The starting design was a 74-residue minibinder with three strands and a helix, modelled against a DUF2680 domain-containing protein from Bacillales.

Target sequence: MKAPVKKFFLTSILMMSFTPIGYANNVIQQHANGEEGQLVYHVKYDYDAICKVLGITQDVYDQYWKEGLSIVDMAKREGIDQREIINYFVTFHYQEMQKWRKKGAMNEHHYFDLVYDLKDEITDFIERNPNKE

Starting design: SEEEIEVEVVSKEDENGIVRRRFNVRYSRPGGRPEDFFVVLQQKKGELTEEEAVQRVIALVRRLVAEAEAAEAQ

Computed backbone of the complex, before any changes:
């Protein structure tokens, strides 16, 4: 089912000077079904919205994270029902996936597979804090 | 200033010669708040190793951050 979680770390000072003209290339690759891999979906999480659901500021979020709290742990400390957190993330991903479907980047097979696993993926994300170990 | 990119391979599915990987990515730099991304990359079996797929995801996230910063500077 799921492969074990693996972590890769990259610290690069020299990469700050790397500004490729890669946006057009990424768009071309995103539309190609082929031999070099295809980006099916990506989102950036909205921490203003996450903090609003948790009822905390981003500074408090950062402190909790440093202490090893997962998002679920933070919700528990703040008295927020975990179901509200899951509902926020499900809604967020649902809305983002519809954008990807409308622009043709995600076919029905990809969409179904993502939706099928969505709750488990969200659960894993909100229960994780790398500082906990 | 240094940036740090953490990539977690959340899952790998291998079906009918197609491999799909899901990633959680954290981008951070000194003085900035971490930014988290979820990325799904699909490939033909054998096309990319896991390490190569991770590098593709890192490049994507760097590009997204650079584009956001350029837009804010406008």
């Amino acid at each position: 089912m799921k492969a074990p979680v693996k972590k890769f770390f990259l610290t690069s000072i020299l990469m700050m000077s790397f500004t490729p003209i890669g946006y057009a290339n990424n768009v071309i690759q995103q539309h190609a079904n082929g031999e070099e891999g295809q980006l099916v979906y990506h989102v950036k999480y909205d921490y203003d919205a996450i903090c609003k659901v948790l009822g905390i500021t981003q500074d408090v979020y950062d402190q909790y994270w440093k202490e090893g709290l997962s998002i679920v742990d933070m919700a528990k400390r703040e008295g927020i029902d975990q179901r509200e957190i899951i509902n926020y993330f499900v809604t967020f991903h649902y809305q983002e996936m519809q954008k990807w479907r409308k622009k043709g980047a995600m076919n029905e097979h990809h969409y179904f597979d993502l939706v099928y696993d969505l709750k488990d993926e969200i659960t894993d994300f909100i229960e994780r804090n790398p500082n906990k170990e | 200033s240094e940036e740090e990119i953490e990539v977690e391979v959340v899952s790998k599915e291998d079906e009918n010669g197609i491999v799909r990987r899901r990633f959680n990515v954290r981008y951070s730099r000194p003085g900035g708040r971490p930014e988290d991304f979820f990325v799904v990359l699909q490939q033909k079996k054998g096309e990319l190793t896991e390490e190569e797929a991770v590098q593709r995801v890192i490049a994507l996230v760097r590009r997204l951050v650079a584009e956001a910063e350029a837009a804010e500077a406008q």

The binder paired with the target through backbone hydrogen bonds, its first strand running along target F8 and L10 and its third along target Q38 to Y45. On the second strand, binder R20 and R22 faced an acidic helical surface formed by target D113, D117 and E121. Binder R33 reached from a loop to target D59 and D62, while the binder helix lay against target F8, L10, L39 and H42.

Nothing was measured experimentally; all structures and outcomes are computed predictions. Each variant was made from the working design, the best one up to that point, and compared with it.

## Variant 1: E35R and F38Y

When E35R and F38Y were introduced into the starting design, predicted binding was greatly weakened. On the third strand, binder E35 had formed a salt bridge with target K44, and binder F38 had nestled against target Y41, Y45 and H93. The swaps reversed a charge and added a hydroxyl to a packed ring. The complex could not be modelled reliably, and this variant alone could not apportion the loss. Neither swap was kept.

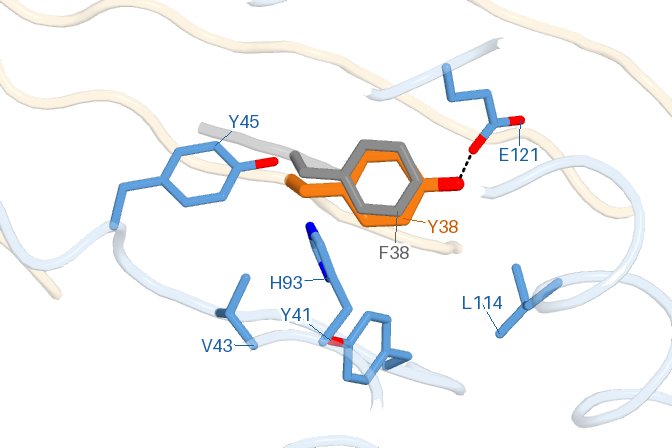
F38Y among target Y41, V43, Y45 and H93, with the old side chain in gray, the new one in orange and target residues in blue. In every panel, a dashed line is a polar contact in that particular model; the text counts only contacts that most of the models share.

## Variant 2: E35R

E35R alone was classified by the prediction as strongly affinity-reducing. Again no reliable placement of the binder emerged, so the charge reversal was sufficient for a large loss. Arginine presumably replaced the attraction to target K44 with repulsion, right beside the paired strands. The effect of F38Y remained unknown, and the starting design was retained.

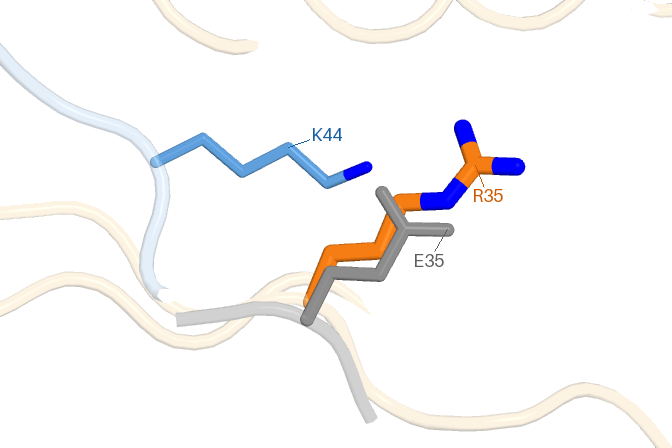
E35R beside target K44.

## Variant 3: E47V

For the loop swap E47V, the computed consequence was improved binding. The glutamate had rested against target E36 and hydrogen-bonded to the backbone of target G37. Valine gave up that bond and contacted target E35 and E36. Removing a negative charge from beside this acidic loop probably helped, although new hydrogen bonds between binder E3 and target S12 may also have contributed. E47V entered the working design.

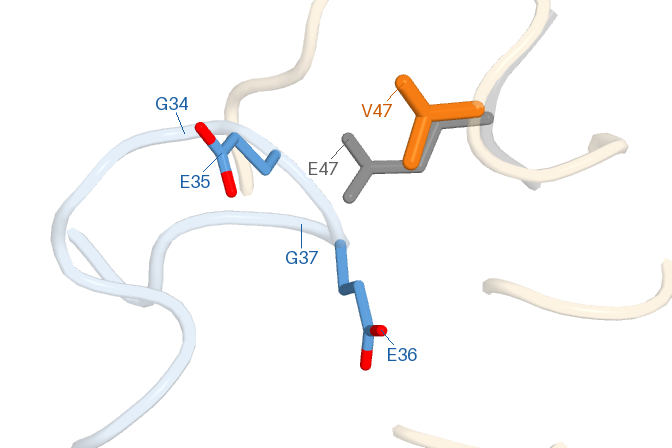
E47V with target G34, E35, E36 and G37.

## Variant 4: F37W and V47E

The complex bearing F37W and V47E was predicted to be looser than that of the working design. On the third strand, tryptophan kept the phenylalanine's contact with target K44 and also reached target V43, but the restored glutamate found no stable partner. The binder shifted, and its V9 lost a backbone hydrogen bond to target K6. Undoing the earlier gain was a plausible cause, though the tryptophan's share was not isolated. Both swaps were dropped.

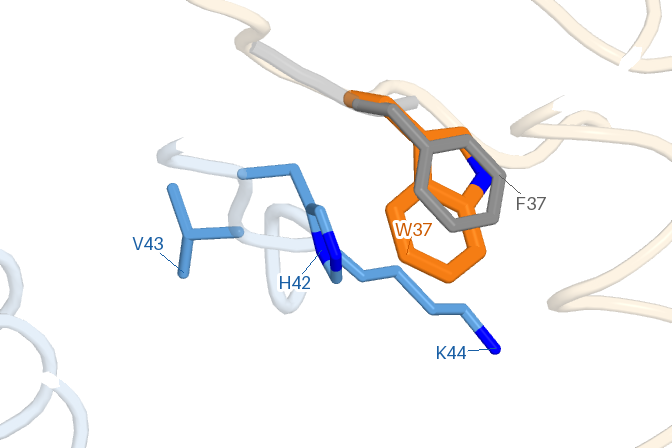
F37W near target H42, V43 and K44, with the old binder superimposed on the new pose.

## Variant 5: Q42L

Variant Q42L showed a gain in predicted affinity. The third-strand glutamine had hydrogen-bonded to target H110. Leucine instead made nonpolar contact with target V40 and H110, while the backbone bond to target Q38 persisted. The site appeared to reward hydrophobic packing more than a polar bond, for which water can compete. Q42L was carried forward with E47V.

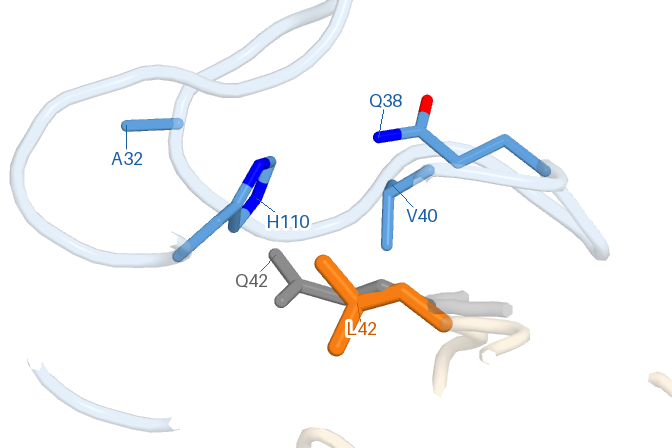
Q42L with target Q38, V40 and H110.

## Variant 6: V40M

Modelled binding strength for V40M was lower than for the working design. Binder V40, in the third strand, had fitted against target V40, Y41 and L114. Methionine preserved the backbone pairing but lost the packing against target Y41. A compact, beta-branched side chain favors strand geometry and probably fitted this site better than a long, flexible one. Valine was retained.

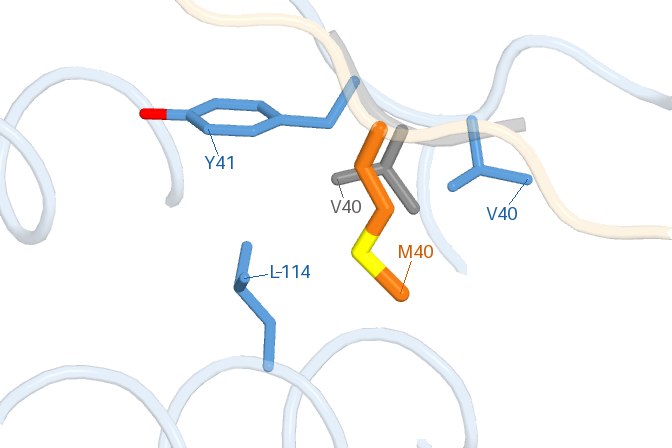
Binder V40M with target V40, Y41 and L114.

## Variant 7: K12E

When K12E was placed in the working design, predicted binding fell sharply. The first-strand lysine had only grazed target D117, and the glutamate made no lasting contact. However, binder E13 and E15 now lay near the like charges of target D117 and D113, respectively, and binder E3 lost its hydrogen bonds to target S12. The lysine may have offset repulsion between these acidic surfaces, a role that needs little direct contact. The swap was rejected.

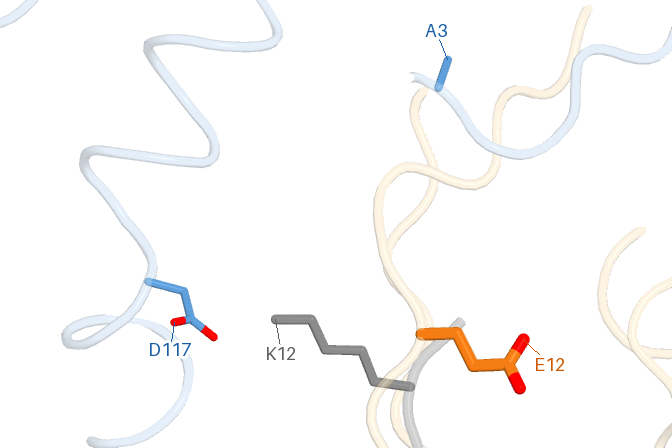
K12E with target A3 and D117.

## Variant 8: E8Q

The prediction classed E8Q as affinity-neutral. Binder E8, on the first strand, had touched target V5 and formed salt bridges with target K7 and R128. Glutamine kept only the contact with V5. The salt bridges may have contributed little on balance, or a new hydrogen bond from binder N24 to target E121 may have compensated. The working design was unchanged.

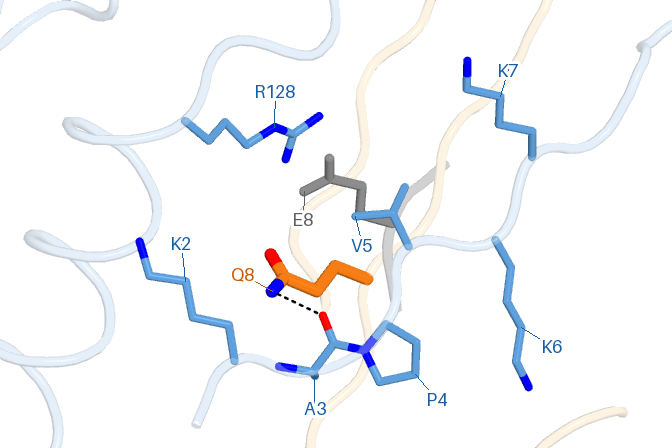
E8Q near target V5, K7 and R128.

## Variant 9: E51R

With E51R, computed binding held about steady. Glutamate and arginine at this binder helix position each just brushed target F8. Neither had a charged partner on the target, which probably explained why this charge reversal was tolerated. The swap was not adopted.

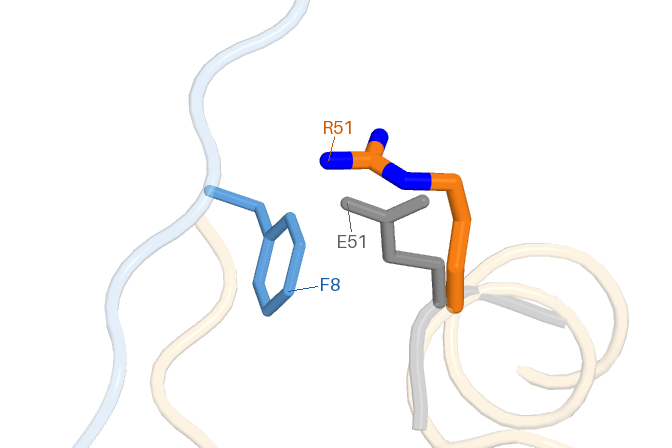
E51R beside target F8.

## Variant 10: E8A

The complex bearing E8A was predicted to be about as tight as that of the working design. Like glutamine, alanine kept the contact with target V5 and lost the salt bridges to target K7 and R128. The first strand also changed backbone partners, binder E3 moving from target S12 to L10 and binder I5 from target L10 to F8. Together, the swaps at position 8 suggested that its charge was dispensable, but neither offered a gain and glutamate stayed.

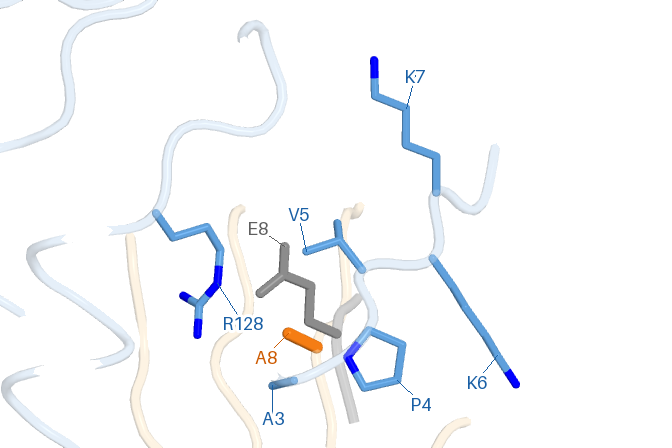
E8A near target V5, K6, K7 and R128.

## Variant 11: R22S and P34A

The variant combining R22S and P34A gained predicted affinity. On the second strand, binder R22 had formed salt bridges with target D117 and E121, whereas serine hydrogen-bonded to E121 alone. At binder loop position 34, proline and alanine both made only marginal contact with target Y47. The contacts did not readily explain the gain. Serine might have relieved crowding, or alanine might have relaxed the loop, but neither was tested alone. Both joined the working design.

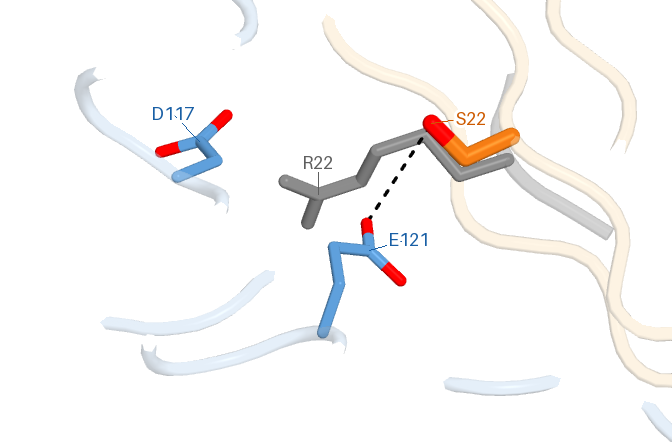
R22S with target D117 and E121.

## Variant 12: R33S

Binding strength for R33S was predicted to be lower than for the working design. The loop arginine had hydrogen-bonded to target Q58 and formed salt bridges with target D59 and D62. Serine had no persistent contact with the target, and binder D36 also lost its packing against target Y45. This acidic patch appeared to call for the reach and positive charge that serine lacked. Arginine was kept.

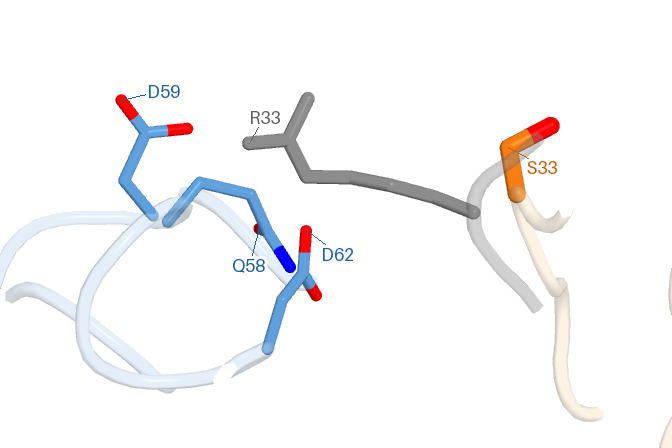
R33S with target Q58, D59 and D62.

## Variant 13: R63H

Introducing R63H left predicted binding essentially unchanged. Arginine on the binder helix had leaned against target I21, and histidine met target A24 instead. No salt bridge was at stake, and the exchanged contacts were probably of similar worth. The swap was not carried forward.

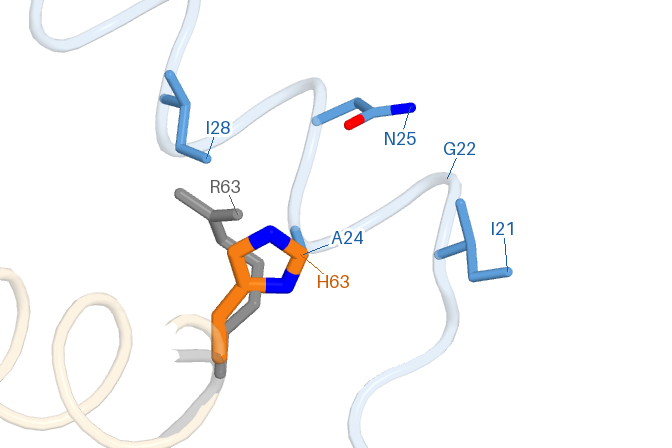
R63H near target I21, A24, N25 and I28.

## Variant 14: E2L

E2L fell into the affinity-neutral class in the prediction. At the start of the first strand, leucine maintained the glutamate's contact with target T11 and added one with target I13. Extra hydrophobic contact so near the chain end, where fraying is common, may have been worth little. The working design kept its glutamate.

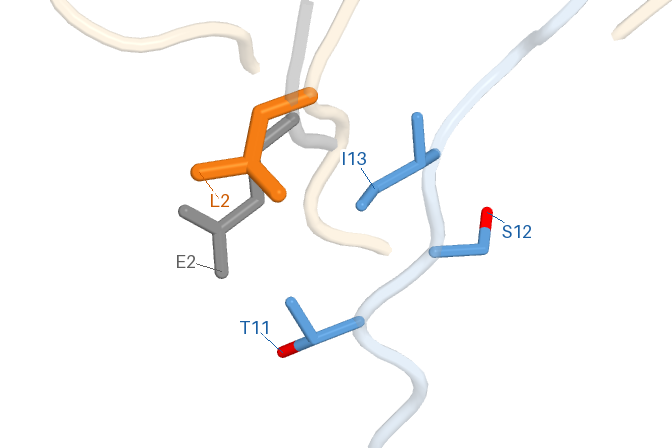
E2L alongside target T11, S12 and I13.

## Variant 15: E3D and S22R

For E3D together with S22R, the modelled consequence was weaker binding. The shorter aspartate kept the backbone bond to target S12 but lost the glutamate's additional hydrogen bond and packing there. The restored arginine regained salt bridges with target D117 and E121, while binder S1, I5 and V9 lost contacts along the target's N-terminal stretch. The result was consistent with a preference for serine at position 22, but a loosened first strand could equally have accounted for it. Neither swap was kept.

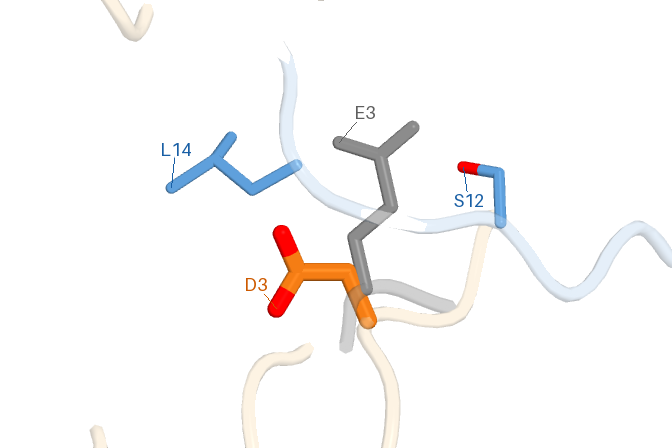
E3D with target S12 and L14.

## Variant 16: A66L

The complex bearing A66L was expected to be about as tight as that of the working design. Alanine, late in the binder helix, had not consistently touched the target, whereas leucine reached target L14. Elsewhere, binder V47 lost contact with target E35. The new packing may have been too peripheral to matter, or offset by that loss. Alanine remained.

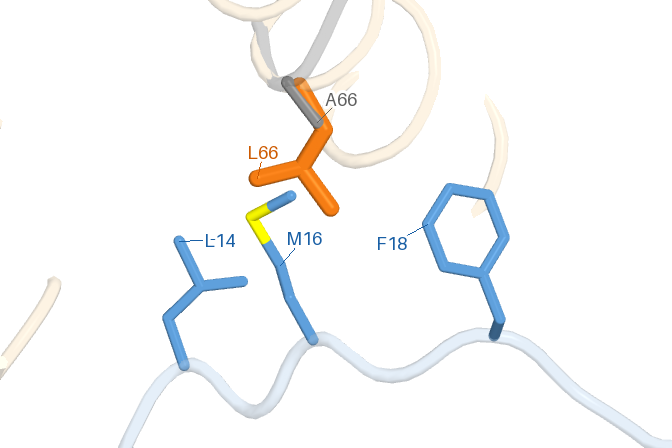
A66L near target L14, M16 and F18.

## Variant 17: E6M

Variant E6M showed no appreciable change in computed affinity. The first-strand glutamate had lain against target F9 and formed a salt bridge with target R128. Methionine stayed against F9 and traded the salt bridge for contact with target P130. Nonpolar packing seemed to substitute about evenly for the ion pair, and the swap was not adopted.

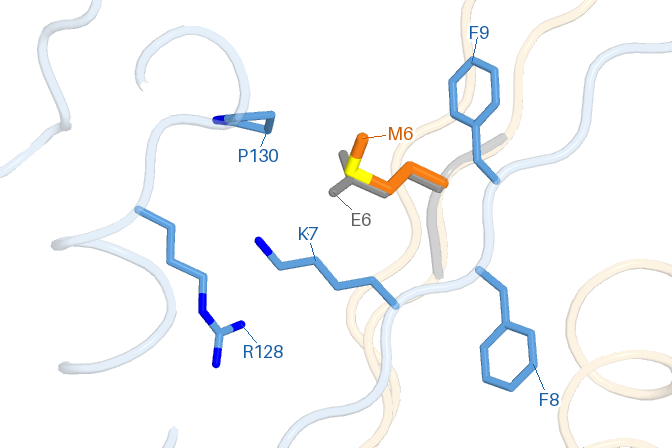
E6M with target F9, R128 and P130.

## Variant 18: L41S

Predicted binding strength for L41S was below that of the working design. The third-strand leucine had rested on target G37. With serine, that packing disappeared and a backbone hydrogen bond formed with target Q38. The binder also shifted, and its V9 and V10 lost packing against target K6 and V5, respectively. Leucine's bulk probably helped hold the binder in position, and it was retained.

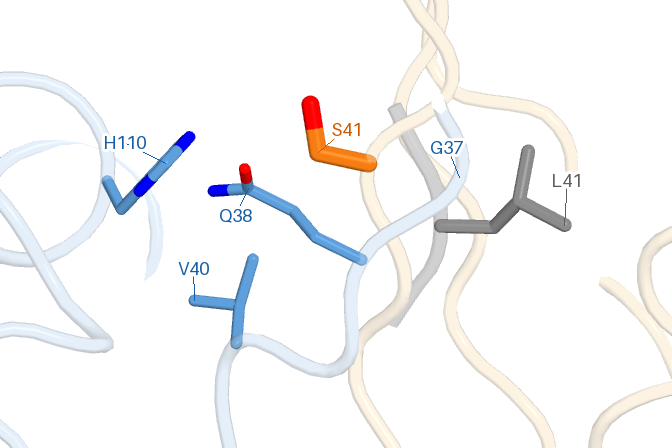
L41S with target G37, Q38, V40 and H110.

## The resulting design and the target's preferences

The best design overall was variant 11, which carried R22S, P34A, Q42L and E47V. It was predicted to bind far better than the starting design, and its interface was modelled with confidence.

Final design: SEEEIEVEVVSKEDENGIVRRSFNVRYSRPGGRAEDFFVVLLQKKGVLTEEEAVQRVIALVRRLVAEAEAAEAQ

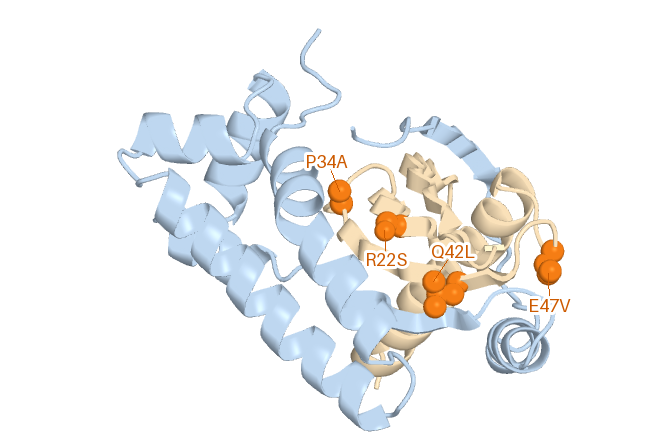
The whole final complex, with the target in pale blue, the binder in pale orange and the side chains changed by R22S, P34A, Q42L and E47V as orange spheres.

The predictions favored a binder whose first and third strands paired with the target's backbone, supported by well-fitted nonpolar side chains. On the binder, these were a compact valine at 40, leucine at 41, leucine at 42 against target V40 and H110, and valine at 47 beside the target's acidic loop. Binder D36 and F38 were also closely engaged around target Y45, although neither was varied alone.

Charge mattered at particular sites. The predictions favored glutamate at binder position 35 opposite target K44, lysine at 12 near target D117 (a salt bridge in the final model), and arginine at 33 reaching target D59 and D62. Serine at 22 and alanine at 34 were supported only as a pair. The swaps tried at binder positions 2, 6, 8, 51, 63 and 66 made little difference, even when they added packing or removed salt bridges.

The changes most clearly to avoid were charge reversals at binder positions 12 and 35. The predictions also disfavored serine at 33 or 41, methionine at 40, and glutamate at 47 beside target E35 and E36.